Our starting design is a nanobody of 125 residues, sitting against a largely helical surface of a DUF2384 domain-containing protein from Acaryochloridaceae. Both chains are numbered sequentially, with no antibody numbering scheme.

Here is the target: MLNLPDSFDRFLTPEECAQIDQTLLPARDRFSIRIAVYSWRYLQEVSQGLGIGIAELQPQQIEDWLRQDSSLQANELADESFMDLFGRLLISSLVPLHKIAQQDSVEIEALTLPQIISWFENQVKATL

And here is the nanobody: QVQLVESGGGVVQTGDSLMLSCTVSGHTDDVGLVGWFRQTPRKQREFVAAILGEDIYLIYGNSVKGRFTVSRDNAKNMVYLRMNSLKPEDTAVYFCAVNLGPFFVFIWVPENYYWGQGTQVTVSS

Backbone model:
Amino acid sequence: MLNLPDSFDRFLTPEECAQIDQTLLPARDRFSIRIAVYSWRYLQEVSQGLGIGIAELQPQQIEDWLRQDSSLQANELADESFMDLFGRLLISSLVPLHKIAQQDSVEIEALTLPQIISWFENQVKATL
Amino acid sequence: QVQLVESGGGVVQTGDSLMLSCTVSGHTDDVGLVGWFRQTPRKQREFVAAILGEDIYLIYGNSVKGRFTVSRDNAKNMVYLRMNSLKPEDTAVYFCAVNLGPFFVFIWVPENYYWGQGTQVTVSS
């Protein structure tokens, strides 16, 4: 029984998913928020495991962590192409996470879901 | 608009080094990704290297890690690809690429890239 898409959902609570869905943003933007929140949570695990702040993580450290993550390796749907894309998404998520943290003068680890959502909402409004 | 012009391609021998340059001109305030891709005649365009954010993160394709280095000179609006220990398998047309915009998930979607016209690199055995 191969039901491990759940590995991507294990860091998001039903309440968090509902908060994102209630934003009334287009589906594309809500998807981006979900990936950003998941990435933020995953990177906290990497940071805690390596003893390195999220802002100081390097791409190779993130990629090495992913290759050793047994929960992802057990997922039959997580082939090599998926792992490459997921690694690039995690690394890419650091760009908005740095910007949000800098804007609010906090560490990335101290971000809250409302801060992340608000930043994406403001990006959409700025393009209108 | 953004315009990209590559230079530095040519014919070299296995083991040689080569540096490609890309002039990036136009409106660049919102660059999310700038980097290099390559294409051989029978294959889809392959990711080579990229710079994300303001030079914070460098990402490399698995086939070039340890041999290639991407860098940027923002004062000159130039992006570079230094290629060391070249192999015949590196023979390709190399393209400079830029993706604009803040939505990080979609910076890997090539349909929205600005592309240069490409520069040929040929590595002889």

Every structure and outcome you will meet is a model's prediction, untested by experiment.

From CDR3, F104 nestles among target I35, A36, S92, S93, P96 and F120. V105 lies against target F31, S32 and I35, F106 against target R28, and W108 against target R88. From CDR2, L52, Y57 and I59 gather around target I91, while framework K65 forms a salt bridge with target E63. We compare each variant with the incumbent, the best design so far.

We begin with D55L+Y57K+F103L, which is predicted to help binding. In CDR2, D55 had no steady partner, whereas leucine settles against target L94 and H98. Y57 packed on target P59, I91, L94 and H98, hydrogen-bonding to the histidine; lysine keeps P59 and donates hydrogen bonds to the backbone of target A55 and L57. In CDR3, position 103 goes from grazing target R28 and D29 to packing on target F120. New hydrophobic contact and backbone bonding could both contribute, and we cannot divide the credit. This becomes the incumbent.

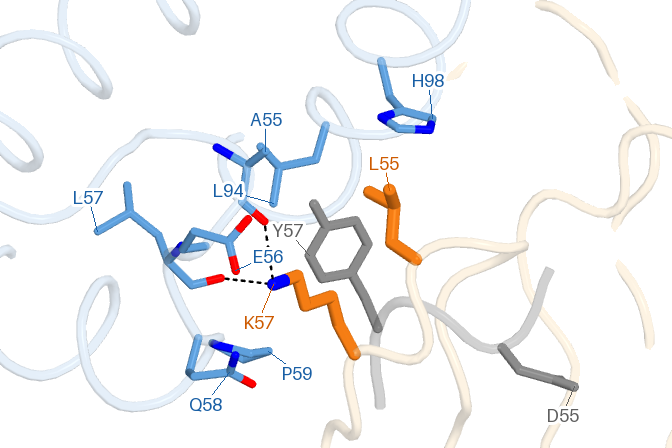
Y57K and D55L near target A55, L57, P59, L94 and H98, with old side chains gray, new ones orange and target residues blue. Here and below, any dashes link polar atoms that lie close in one sampled model; the text counts only contacts that most of the models share.

With D30Y in CDR1, the binder's predicted hold stays about the same. The aspartate's salt bridge to target K99 goes, and tyrosine finds no steady contact, so that bridge seems to be worth little. We keep the aspartate.

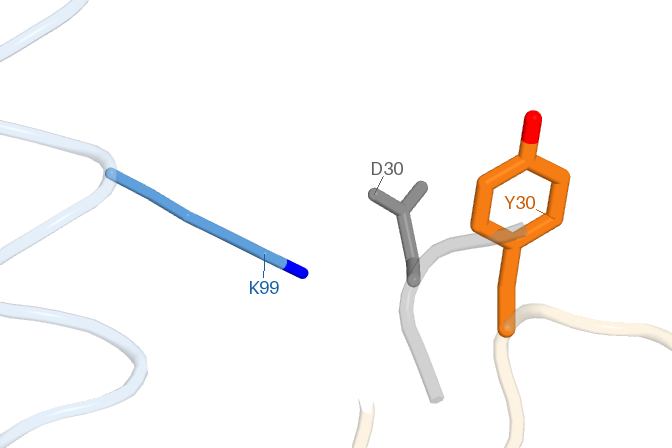
D30Y beside target K99.

In the model, L55R appears to compromise binding severely. Leucine lay against target L94 and H98; with arginine, no reliable pose emerges. A long, positively charged side chain probably suits that partly hydrophobic patch poorly.

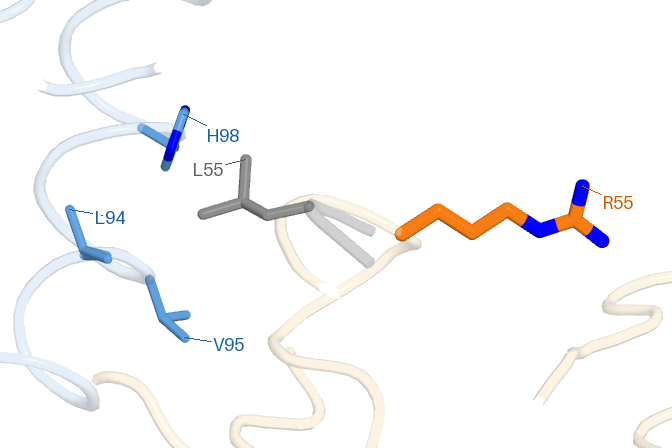
L55R with target L94, V95 and H98.

With L52N+F104E, the modelled complex seems far more loosely bound, and its arrangement is uncertain. L52 covered target I91, S92 and V95, and F104 filled the pocket between target I35 and P96. Both mutations put polar groups, which are costly to strip of water, against largely nonpolar surface. Either could be responsible.

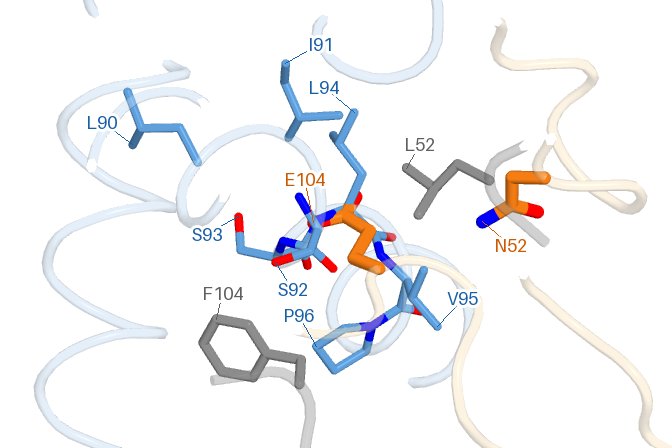
F104E and L52N, overlaid on the earlier design's pose, near target I91, S92, V95 and P96.

The L103N+F104W variant is expected to bind about as strongly as the incumbent. Position 103 leaves target F120 and merely brushes target R28, while tryptophan keeps the phenylalanine's partners. The pocket apparently accepts a larger aromatic ring, although opposing effects could cancel here. The incumbent stays.

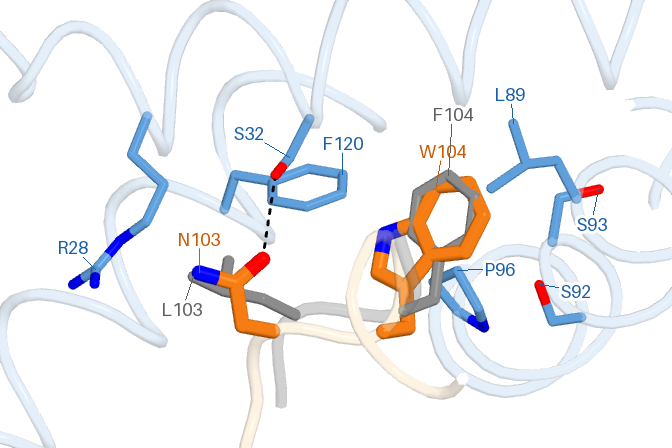
F104W and L103N with target R28, S92, P96 and F120.

Next comes P102R in CDR3, which is predicted to hurt binding. Proline only skimmed target W119 and Q123. Arginine packs on both and on target F120, and hydrogen-bonds to target T127. Those added contacts do not explain the loss; perhaps the loop misses proline's rigidity, or the positive charge is unwelcome near target R28.

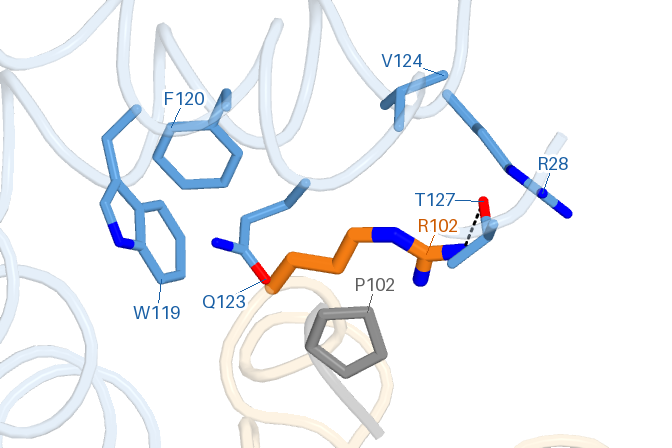
P102R with target R28, W119, F120, Q123 and T127.

Once D30Y+V105A is present, the binder's hold is predicted to loosen sharply. The model cannot place this variant with confidence. D30 paired with target K99, but we have seen D30Y alone make little difference, so suspicion falls on V105A. Alanine is probably too small to replace valine against target S32, I35 and L89.

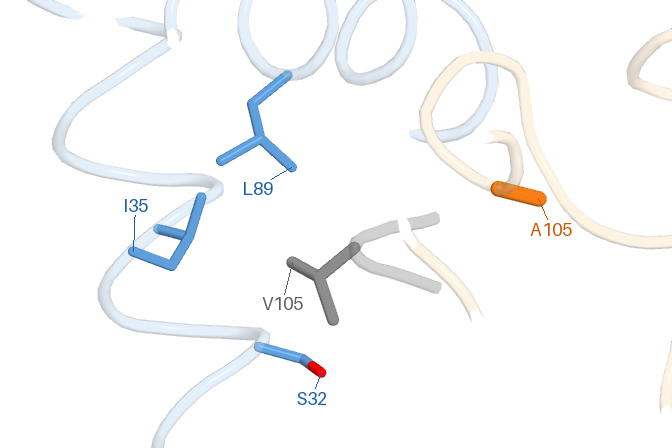
V105A, overlaid on the earlier design's pose, with target S32, I35 and L89.

By the calculation, G32N in CDR1 appears to boost binding. Glycine barely reached target V95, and asparagine only grazes target V95 and K99, which hardly explains the gain. Elsewhere, binder W108 acquires a hydrogen bond to target S92, so the effect may be indirect. We carry G32N forward in the new incumbent.

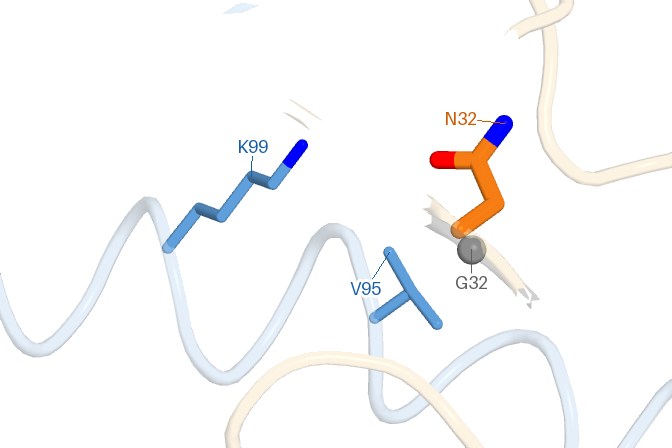
G32N beside target V95 and K99.

With D30V+E54N, the predicted complex looks much weaker, with no dependable pose. D30 now only brushed target K99, and E54 in CDR2 had no steady partner, so lost contacts offer little explanation. Removing two negative charges may matter, or the loops may change shape.

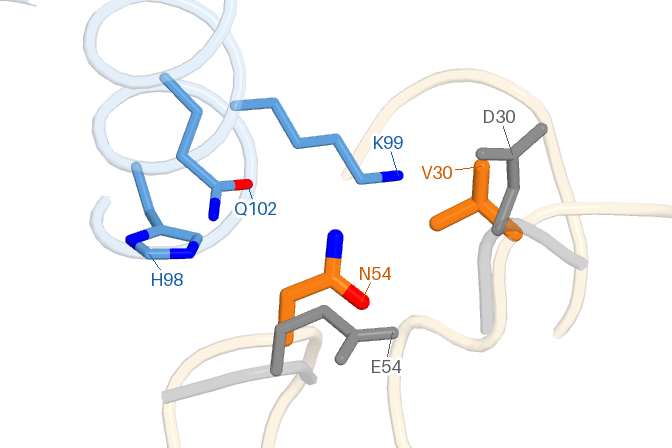
D30V and E54N, overlaid on the earlier design's pose, near target H98, K99 and Q102.

It seems from the model that the G53W+P102D variant binds more strongly than the incumbent. Position 53 in CDR2 has no steady target contact before or after. Position 102 had none in the incumbent, but aspartate forms a salt bridge with target R28. Binder L55 also gains target V95, and binder K65 packs on target Q60. Charge pairing is a tempting explanation, but tryptophan could be shaping CDR2. Both mutations enter the incumbent.

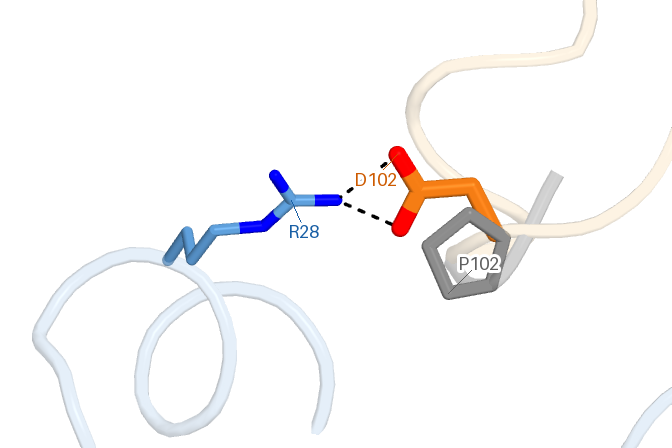
P102D with target R28.

We turn to W108Y, which is predicted to hurt binding badly. Tryptophan packed on target R88 and hydrogen-bonded to its backbone; tyrosine keeps only the packing. Binder L55, I59 and K65 lose contacts too, though binder N32 gains some. The indole's shape and ring NH probably help seat the whole nanobody.

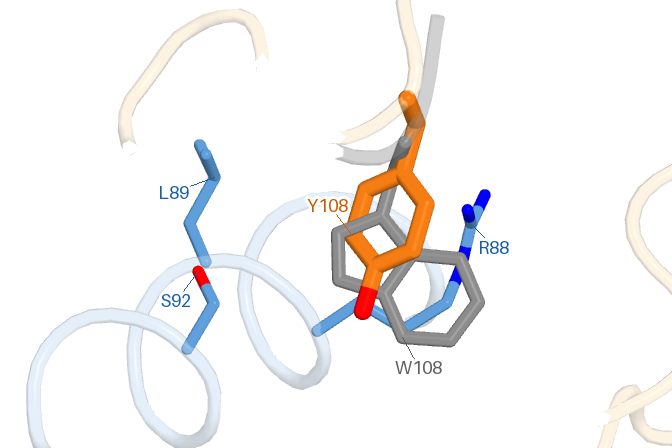
W108Y with target R88, L89 and S92.

Given L55M+D102N+F104N, the binder's hold is expected to loosen. Methionine keeps target L94 and H98 but trades target V95 for A55. N102 swaps the salt bridge to target R28 for a hydrogen bond to target Q123. N104 loses all steady contact, and the pose shifts. The vacated pocket is a likely cause, though not an isolated one.

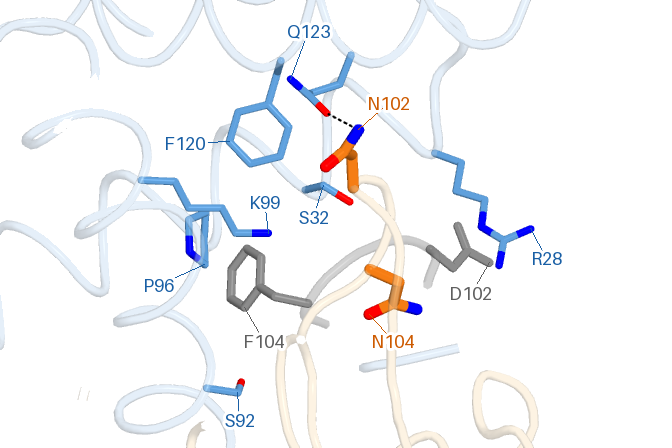
F104N and D102N with target R28, S92, P96, F120 and Q123.

In the prediction, F104H appears to compromise binding. Of phenylalanine's partners, histidine retains only target P96, and binder D102 and L103 both let go of target R28. This single mutation suggests that a ring is not enough: the pocket seems to want a larger, less polar one.

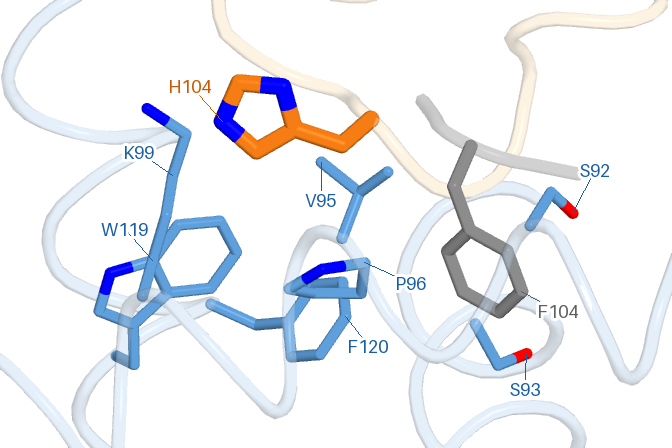
F104H with target S92, S93, P96 and F120.

With L55Q+I59V+F106A, the computed complex seems far more loosely bound, and no trustworthy pose remains. L55 covered target L94, V95 and H98, I59 met target P59 and I91, and F106 lay on target R28. Each mutation reduces nonpolar surface, so the damage may be shared.

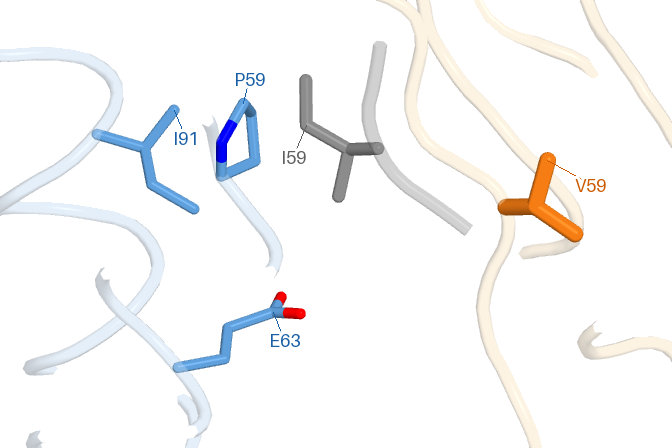
I59V, overlaid on the earlier design's pose, with target P59, E63 and I91.

The F106Y variant is predicted to bind about as strongly as the incumbent. Either ring packs on target R28, as aromatics often do with arginine. Binder D102 loses its salt bridge to that residue, which cautions us against calling the bridge essential. We keep phenylalanine.

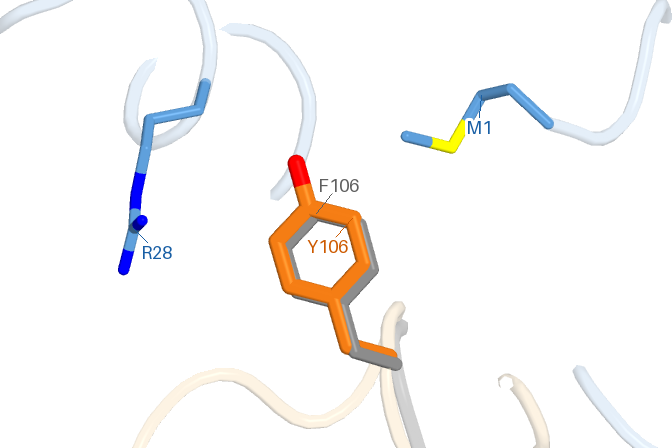
F106Y with target M1 and R28.

Now take L103I+F104Y, which is predicted to hurt binding. Position 103 moves from target R28, D29 and S32 to target V95, and tyrosine holds only target P96. Binder D102's salt bridge disappears as well. The hydroxyl may be hard to bury in the pocket, or isoleucine's branching may redirect the loop.

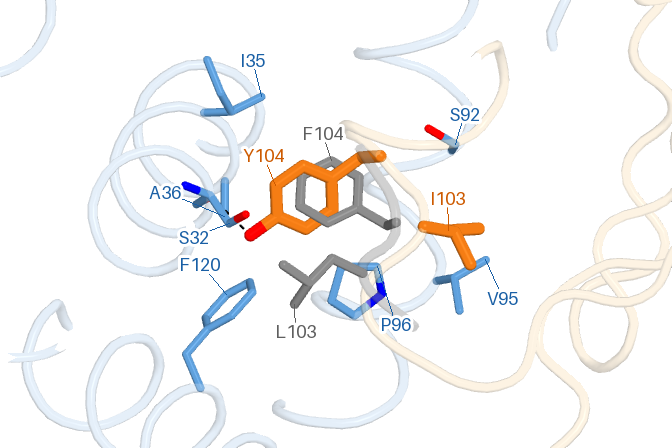
F104Y and L103I with target S32, I35, V95, P96 and F120.

With I107V in CDR3, the binder's modelled hold loosens. Isoleucine packed on target S92, which valine scarcely reaches. Binder K65 loses target Q60, and binder D102 loses its salt bridge. One carbon's worth of reach may help keep the interface aligned, so we retain isoleucine.

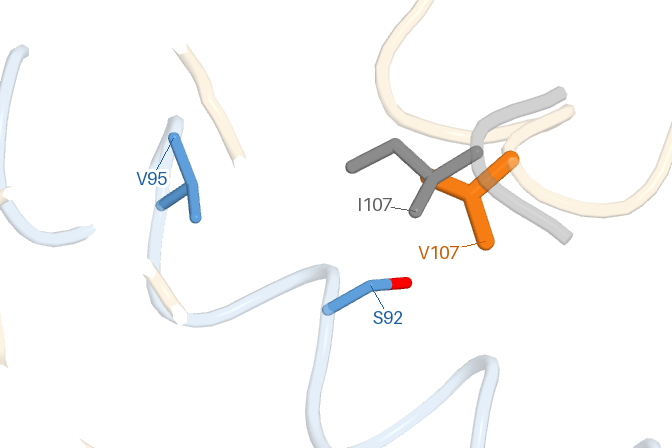
I107V with target S92 and V95.

The best design overall therefore carries G32N+G53W+D55L+Y57K+P102D+F103L. It is predicted to bind far better than the start, with a confidently modelled interface.

Here is its sequence: QVQLVESGGGVVQTGDSLMLSCTVSGHTDDVNLVGWFRQTPRKQREFVAAILWELIKLIYGNSVKGRFTVSRDNAKNMVYLRMNSLKPEDTAVYFCAVNLGDLFVFIWVPENYYWGQGTQVTVSS

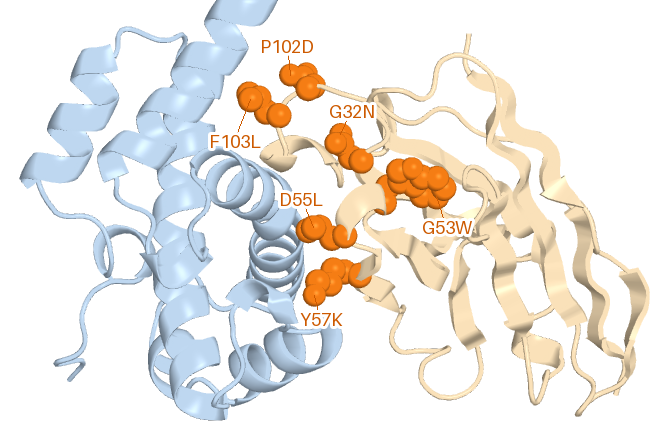
The whole final complex, target pale blue and binder pale orange, with side chains that differ from the start as orange spheres.

So what does this target want? In CDR3, the predictions favor a large hydrophobic aromatic at 104, phenylalanine or possibly tryptophan, between target I35, P96 and F120. They favor valine's bulk at 105, isoleucine at 107, and tryptophan at 108 for bonding to the backbone of target R88. Against target R28, phenylalanine or tyrosine serves at binder 106. Aspartate at binder 102 offers a charge partner, though it arrived together with G53W.

In CDR2, the favored design lays L52, L55 and I59 over the target's surface around I91, L94 and V95, with binder K57 bonding to target backbone and framework K65 pairing with target E63. Asparagine at binder 32 helps for reasons that remain unclear. The predictions argue against arginine at binder 55 or 102, small or polar residues at 104, and smaller side chains at 105, 107 or 108.